# Shaping a minibinder against monkeypox virus profilin

A tyrosine on a β-strand, offering both an aromatic face and a polar tip, is the landmark of this site on monkeypox virus profilin. Around it lie nonpolar strand and loop residues, a lysine and a helix-borne arginine.

Target sequence: MAEWHKIIEDISKNNKFEDAAIVDYKTTKNVLAAIPNRTFAKINPGEVIPLITNHNILKPLIGQKFCIVYTNSLMDENTYAMELLTGYAPVSPIVIARTHTALIFLMGKPTTSRRDVYRTCRDHATRVRATGN

Starting binder, 74 residues: MRSYKDRAREAYAEEKEKNPEGNLDNFREIIKKFEEIIEEDDKLSEEEKKEQKKELQELLAEFEKEDKEEKEKQ

The predicted pose of the binder on its target:
């Protein structure tokens, strides 16, 4: 079993990031861990389903707020990442990375580079994948 | 994959449908971010990057005109 809360804790200690959550996509589609009292903690199963089933999704709801997809390789087994911007102020970078069982959502602050958000989110997913999760 | 202009246009159209007031400041920020993304896109030649940025600025101008006309009707 992956230690989802430790990933969120590590992310929370880094001041480059604004929000994070880890959400199951295989069974319940419930939030497994999240930064409390932030937008991603409110992600619901109805928001998860289109992310994994609609390969042309452009404007998903994430925590009941619209985001804008500009790169989608979420279901690709080599890349397993989707890159987005918030559709609301302040415009901020978001990456979703897919493990074998969960989606890791990471939002940077508006000034955080898209590369830093991508690398951090995908690296966490890669480490989790190595454990079979 | 759709051009950056097409992606931006579709995102703006959906936003206007759900929030008729529109937030043009958000759209300006989205355009700025897309211009940064275009510059980093290794699959585009320098000429293609210039053309796509130009298309985004033309699109922004179009929406700024629409916003002005809409507010003058109120």
């Amino acid at each position: 079993m992956a230690e989802w809360h430790k990933i969120i804790e590590d992310i929370s200690k880094n001041n480059k990031f604004e929000d994070a959550a880890i959400v199951d996509y295989k069974t319940t589609k419930n939030v497994l861990a999240a930064i409390p009292n932030r937008t991603f903690a409110k992600i619901n199963p109805g928001e998860v389903i289109p992310l994994i089933t609609n390969h042309n999704i452009l404007k998903p709801l994430i925590g009941q707020k619209f985001c804008i997809v500009y790169t989608n390789s979420l279901m690709d087994e080599n890349t397993y990442a989707m890159e987005l911007l918030t559709g609301y102020a302040p415009v901020s970078p978001i990456v979703i990375a897919r493990t074998h069982t969960a989606l890791i959502f990471l939002m940077g602050k508006p000034t955080t580079s898209r590369r830093d958000v991508y690398r951090t989110c995908r690296d966490h997913a890669t480490r989790v994948r190595a454990t079979g999760n | 994959m759709r051009s950056y202009k097409d992606r931006a246009r579709e995102a703006y159209a959906e936003e206007k449908e759900k929030n008729p007031e529109g937030n043009l400041d958000n759209f300006r920020e989205i355009i700025k971010k897309f211009e940064e993304i275009i510059e980093e896109d290794d699959k585009l030649s320098e000429e293609e990057k210039k053309e796509q940025k130009k298309e985004l600025q033309e699109l922004l101008a179009e929406f700024e005109k629409e916003d002005k006309e809409e507010k003058e009707k109120q």

The structures and binding effects here are all computed, and only experiments could confirm them. Replacements are always in the binder, and each design is built on and compared with the running best, initially the starting sequence.

Design 1. E15→L in helix 1, with K33→V and E36→W in helix 2, is expected to hurt binding. Three charges give way to nonpolar side chains, but neither this design nor the start can be placed reliably on the target, so no contact explains the result.

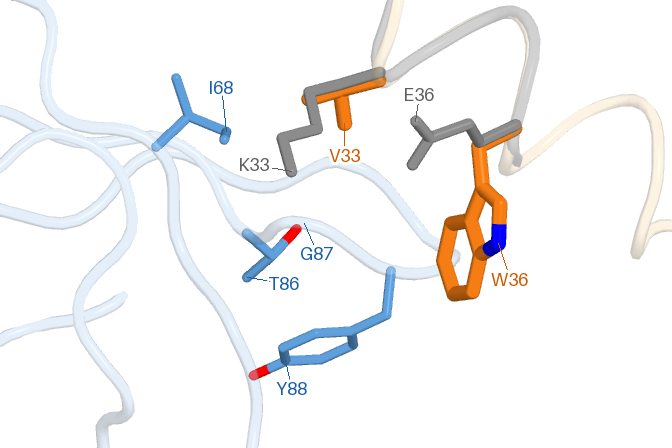
Binder replacements K33→V and E36→W with target I68, T86, G87 and Y88, the old binder overlaid on the new pose, with old side chains gray, new ones orange and target residues blue. In every panel, a dashed line is a polar contact in that particular model; the text goes by what most predictions agree on, which may be fewer bonds.

Design 2. Combining E15→L and K18→V in helix 1 with I37→V in helix 2 is predicted to destabilize the complex. Helix 1 becomes greasier and position 37 loses a methyl group, yet the binding geometry remains undefined.

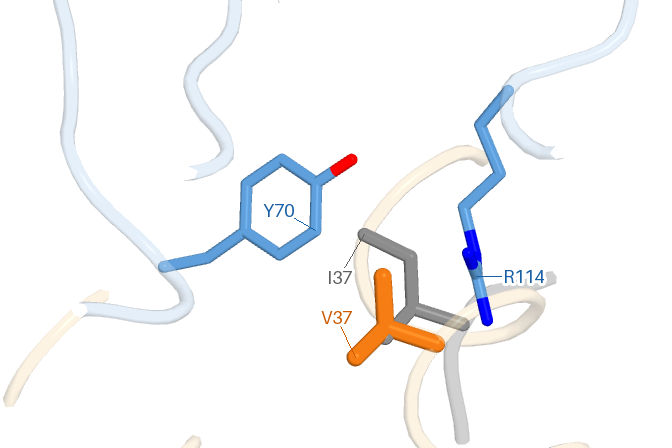
Binder I37→V with target Y70 and R114.

Design 3. A11→W in helix 1 comes with I37→Q and E40→W in helix 2, and the set is expected to hurt. Tryptophan can bury a broad surface, but adding two yields no settled position.

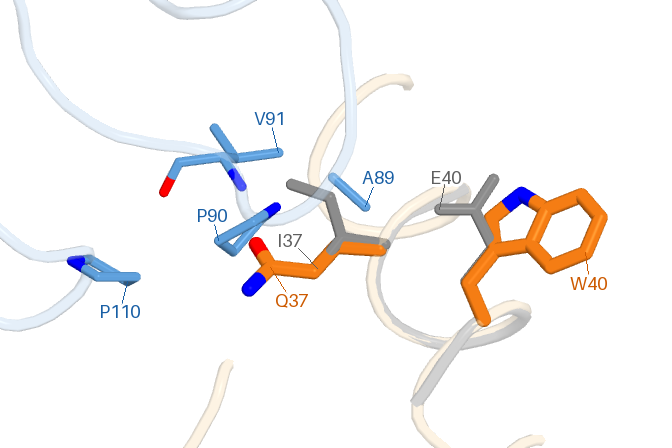
Binder I37→Q and E40→W with target A89, P90, V91 and P110, the old binder overlaid on the new pose.

Design 4. With A11→M and E14→Q in helix 1 and E40→W in helix 2, the prediction is a less stable complex. Two acids are removed and nonpolar bulk is added, but the placement is too uncertain to suggest a cause.

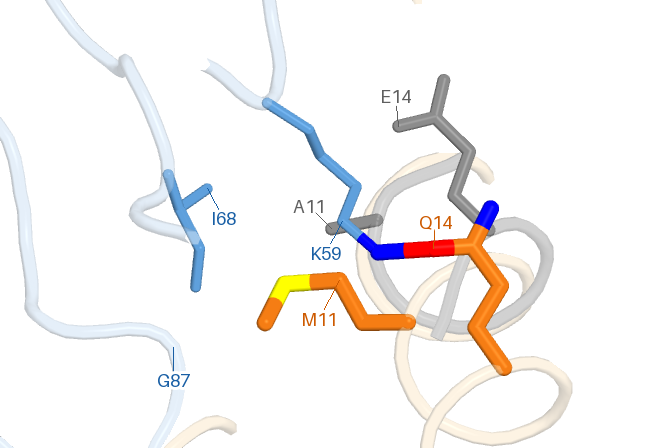
Binder A11→M and E14→Q with target K59, I68 and G87.

Design 5. I30→F, E36→Y and E40→D, all in helix 2, are expected to make little difference. Two new aromatic rings and a shorter acid leave the binder's orientation unresolved.

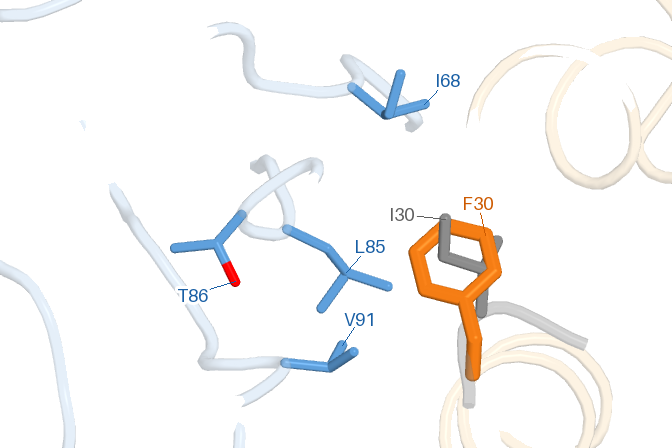
Binder I30→F with target I68, L85, T86 and V91.

Design 6. E10→M in helix 1 leaves predicted stability about the same. Exchanging this acid for a flexible nonpolar chain is not enough to seat the binder.

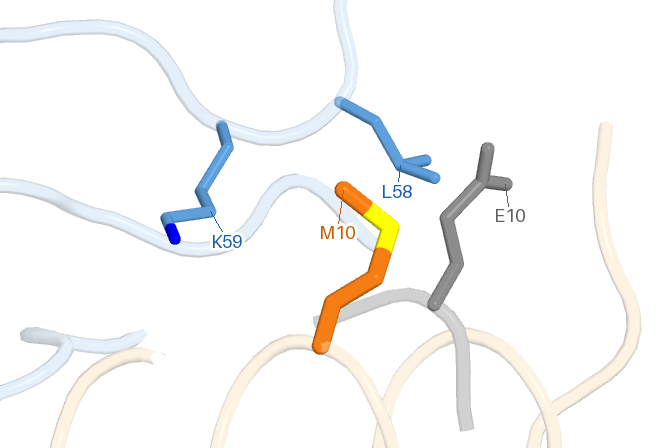
Binder E10→M with target L58 and K59.

Design 7. E10→Y, E15→D and K18→Y, along helix 1, are expected neither to help nor to hurt. There is still no dependable interface to interpret, and the start remains the running best.

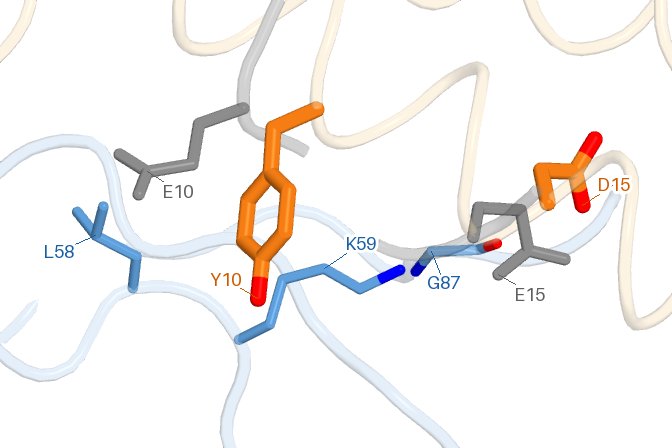
Binder E10→Y and E15→D with target L58, K59 and G87.

Design 8. A11→V and E15→Q in helix 1, with N26→V in helix 2, are predicted to stabilize the complex greatly. The binder now takes a defined position, with V11 against the target's strand residue I68 and V26 against its loop residues Y88 and A89. Binder Q15 has no consistent partner. Compact nonpolar side chains plausibly suit these two hydrophobic spots, though losing the charge at 15 could also matter, and the credit cannot be divided. All three replacements carry forward in the new running best.

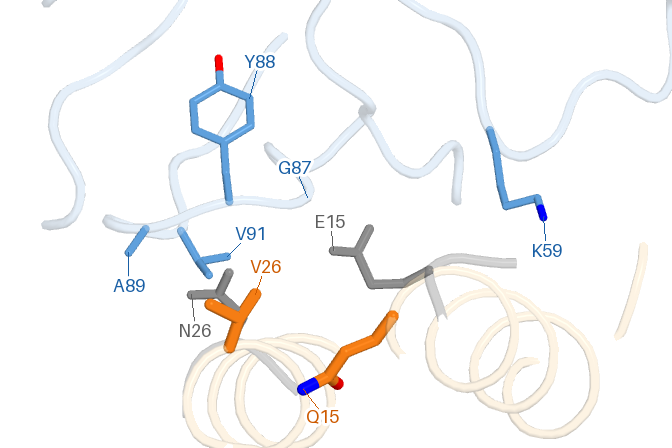
Binder N26→V and E15→Q with target K59, G87, Y88, A89 and V91.

Design 9. E29→Q in helix 2 is predicted to be roughly neutral. Both side chains rest on target V91, and the glutamine's amide adds a hydrogen bond to its backbone. Elsewhere, contacts come and go, with binder E10 and E36 losing their salt bridges to target K59 and R114, respectively. Gains and losses may cancel, and E29 stays.

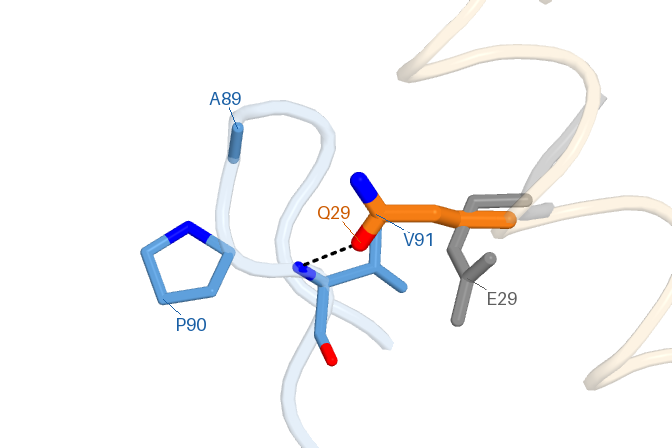
Binder E29→Q with target A89, P90 and V91.

Design 10. V26→F in helix 2 is expected to hurt. The ring keeps valine's contacts with target Y88 and A89 and extends to G87 and V91. However, binder R7 stops packing against target Y70, and the E10 and E36 salt bridges disappear. The extra bulk against this loop may shift the binder at the expense of the wider interface. V26 is retained.

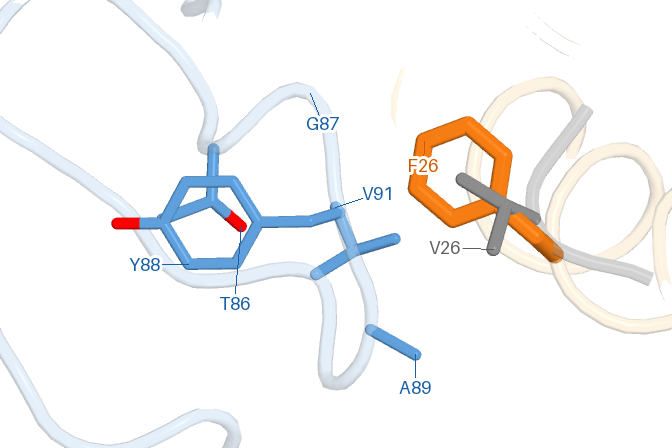
Binder V26→F with target T86, G87, Y88, A89 and V91.

Design 11. For E10→D in helix 1, predicted stability hardly changes. The shorter acid only grazes target L58 and K59, giving up the salt bridge to K59, and binder E14 no longer packs against that lysine. The bridge from position 10 therefore seems dispensable. The running best stands.

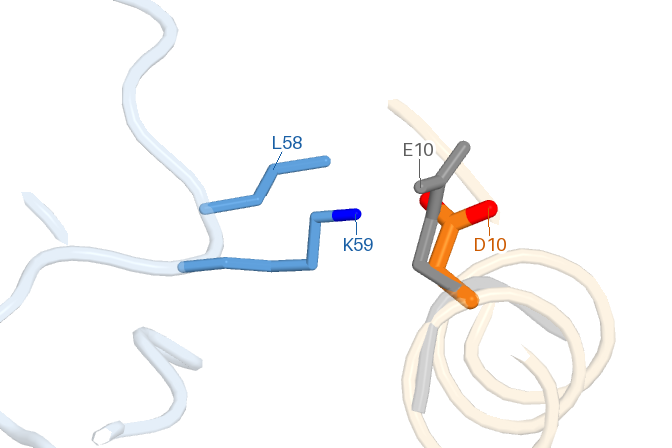
Binder E10→D with target L58 and K59.

Design 12. R2→W in the N-terminal loop, E10→Q in helix 1 and I37→Y in helix 2 are expected to hurt, though with some doubt. Where R2 only brushes target L58, W2 lies against Y70 and hydrogen-bonds to its backbone. Y37 keeps isoleucine's contacts with target Y70 and R114, adding L85 and a backbone hydrogen bond with R114. But helix 1 loses both salt bridges to target K59, E14's packing against F66 and R7's hydrogen bond to Y70. Those losses may outweigh the aromatic gains. No single replacement can be blamed, and none is kept.

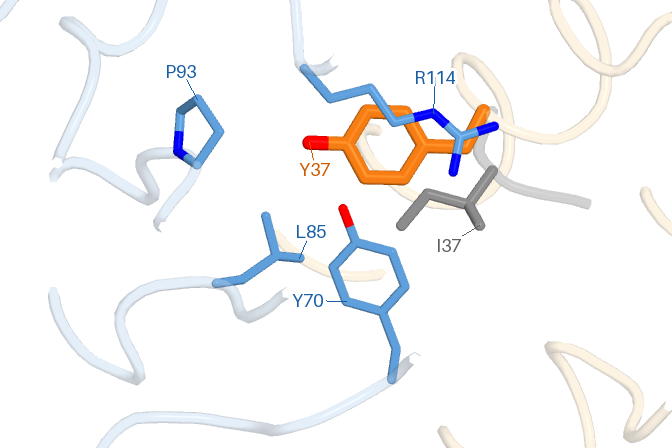
Binder I37→Y with target Y70, L85, P93 and R114.

Design 13. K18→Q in helix 1 is expected to help slightly. The lysine leans on target F66, whereas the glutamine has no persistent contact here, and binder R7 gains packing against target L58. Removing a positive charge in the vicinity of target K59 might contribute, but the contacts give no clear explanation. Q18 joins the running best.

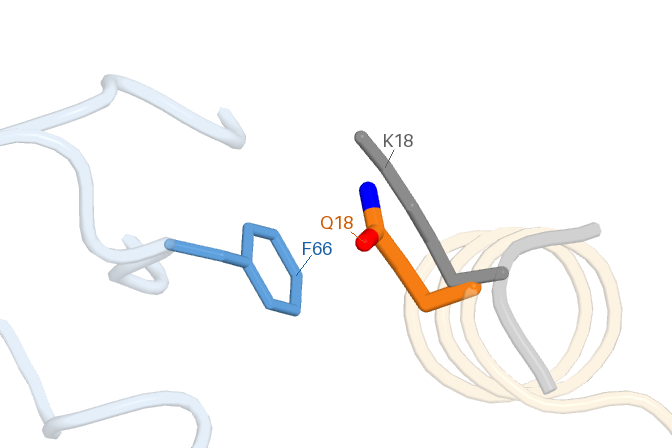
Binder K18→Q with target F66.

Design 14. R7→I in helix 1 is predicted to stabilize the complex. Isoleucine sits against target L58 and Y70, as arginine does, but cannot make arginine's hydrogen bond to the Y70 backbone. The likely inference is that nonpolar packing matters more here, and isoleucine supplies it without partly burying a charge or immobilizing a long chain. This becomes the running best.

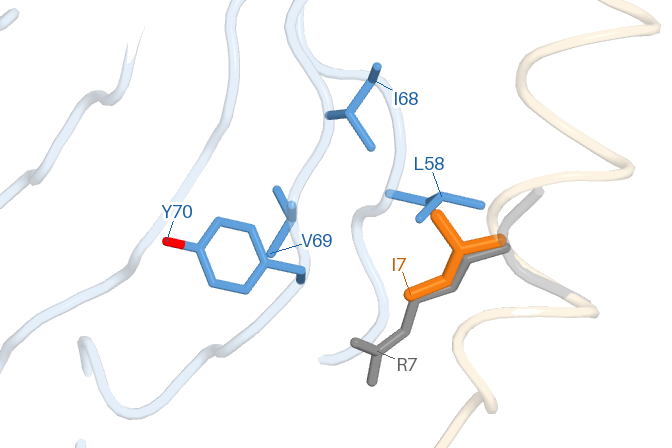
Binder R7→I with target L58, I68, V69 and Y70.

Design 15. V11→F and E14→Q in helix 1, with E40→Q in helix 2, have little net predicted effect. F11 reaches beyond target I68 to K59 and G87. Q14 still touches target K59 but loses the salt bridge and the F66 contact, while position 40 trades its salt bridge with target R114 for a backbone hydrogen bond with R115. Among other shifts, binder D42 pairs with R115 and binder I7 leaves target L58. The interface seems rearranged to no advantage, so the running best is unchanged.

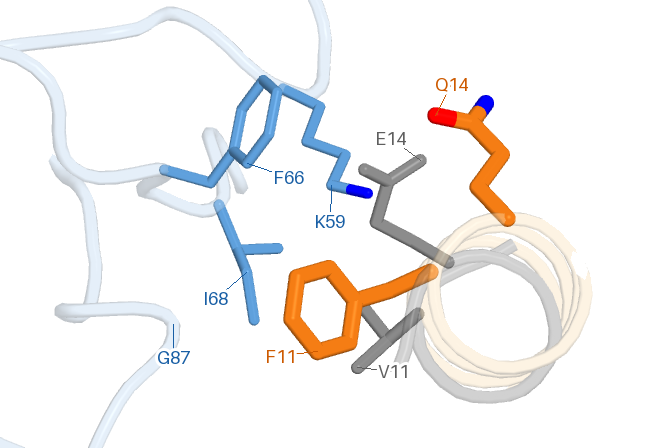
Binder V11→F and E14→Q with target K59, F66, I68 and G87.

The best overall is design 14, carrying R7→I, A11→V, E15→Q, K18→Q and N26→V. It is predicted to bind far better than the start, through a confidently modelled interface. In its final model, Q15 hydrogen-bonds to the backbone of target G87 and Q18 touches F66, although neither contact is consistent when those residues first appear.

Final sequence: MRSYKDIAREVYAEQKEQNPEGNLDVFREIIKKFEEIIEEDDKLSEEEKKEQKKELQELLAEFEKEDKEEKEKQ

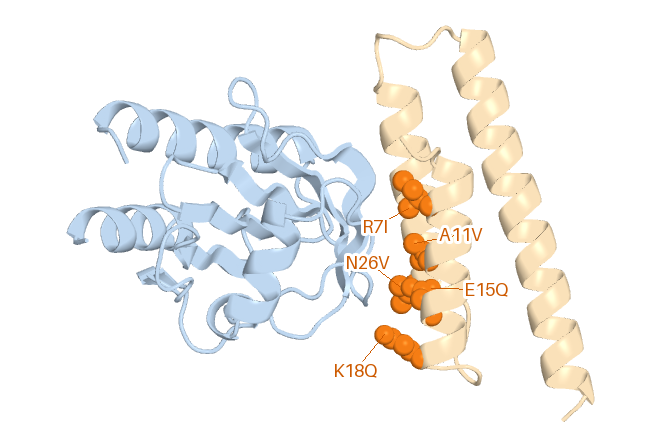
The whole final complex, with the target pale blue, the binder pale orange and side chains that differ from the start as orange spheres.

The predictions favor a binder that lays two helices across the target's nonpolar strands and loops. Branched aliphatic side chains suit position 7 against target L58 and Y70, position 11 against I68, and position 26 against Y88 and A89. Binder Y4, F34 and I37 gather around target Y70, while I30 covers I68 and V91. Polar residues complete the interface: binder E14 and E40 pair with target K59 and R114, and binder E29 and K33 hydrogen-bond to the backbone at V91 and P110. Those salt bridges appear replaceable when other contacts compensate, and neutral glutamine is slightly preferred to lysine at 18.

The predictions argue against arginine at 7 and phenylalanine at 26. They also suggest keeping I37, although it is only ever replaced alongside other residues. Adding aromatic bulk brings no predicted gain in any of these designs, even where it reaches more of the target, so compact nonpolar side chains are the better-supported choice for new contacts.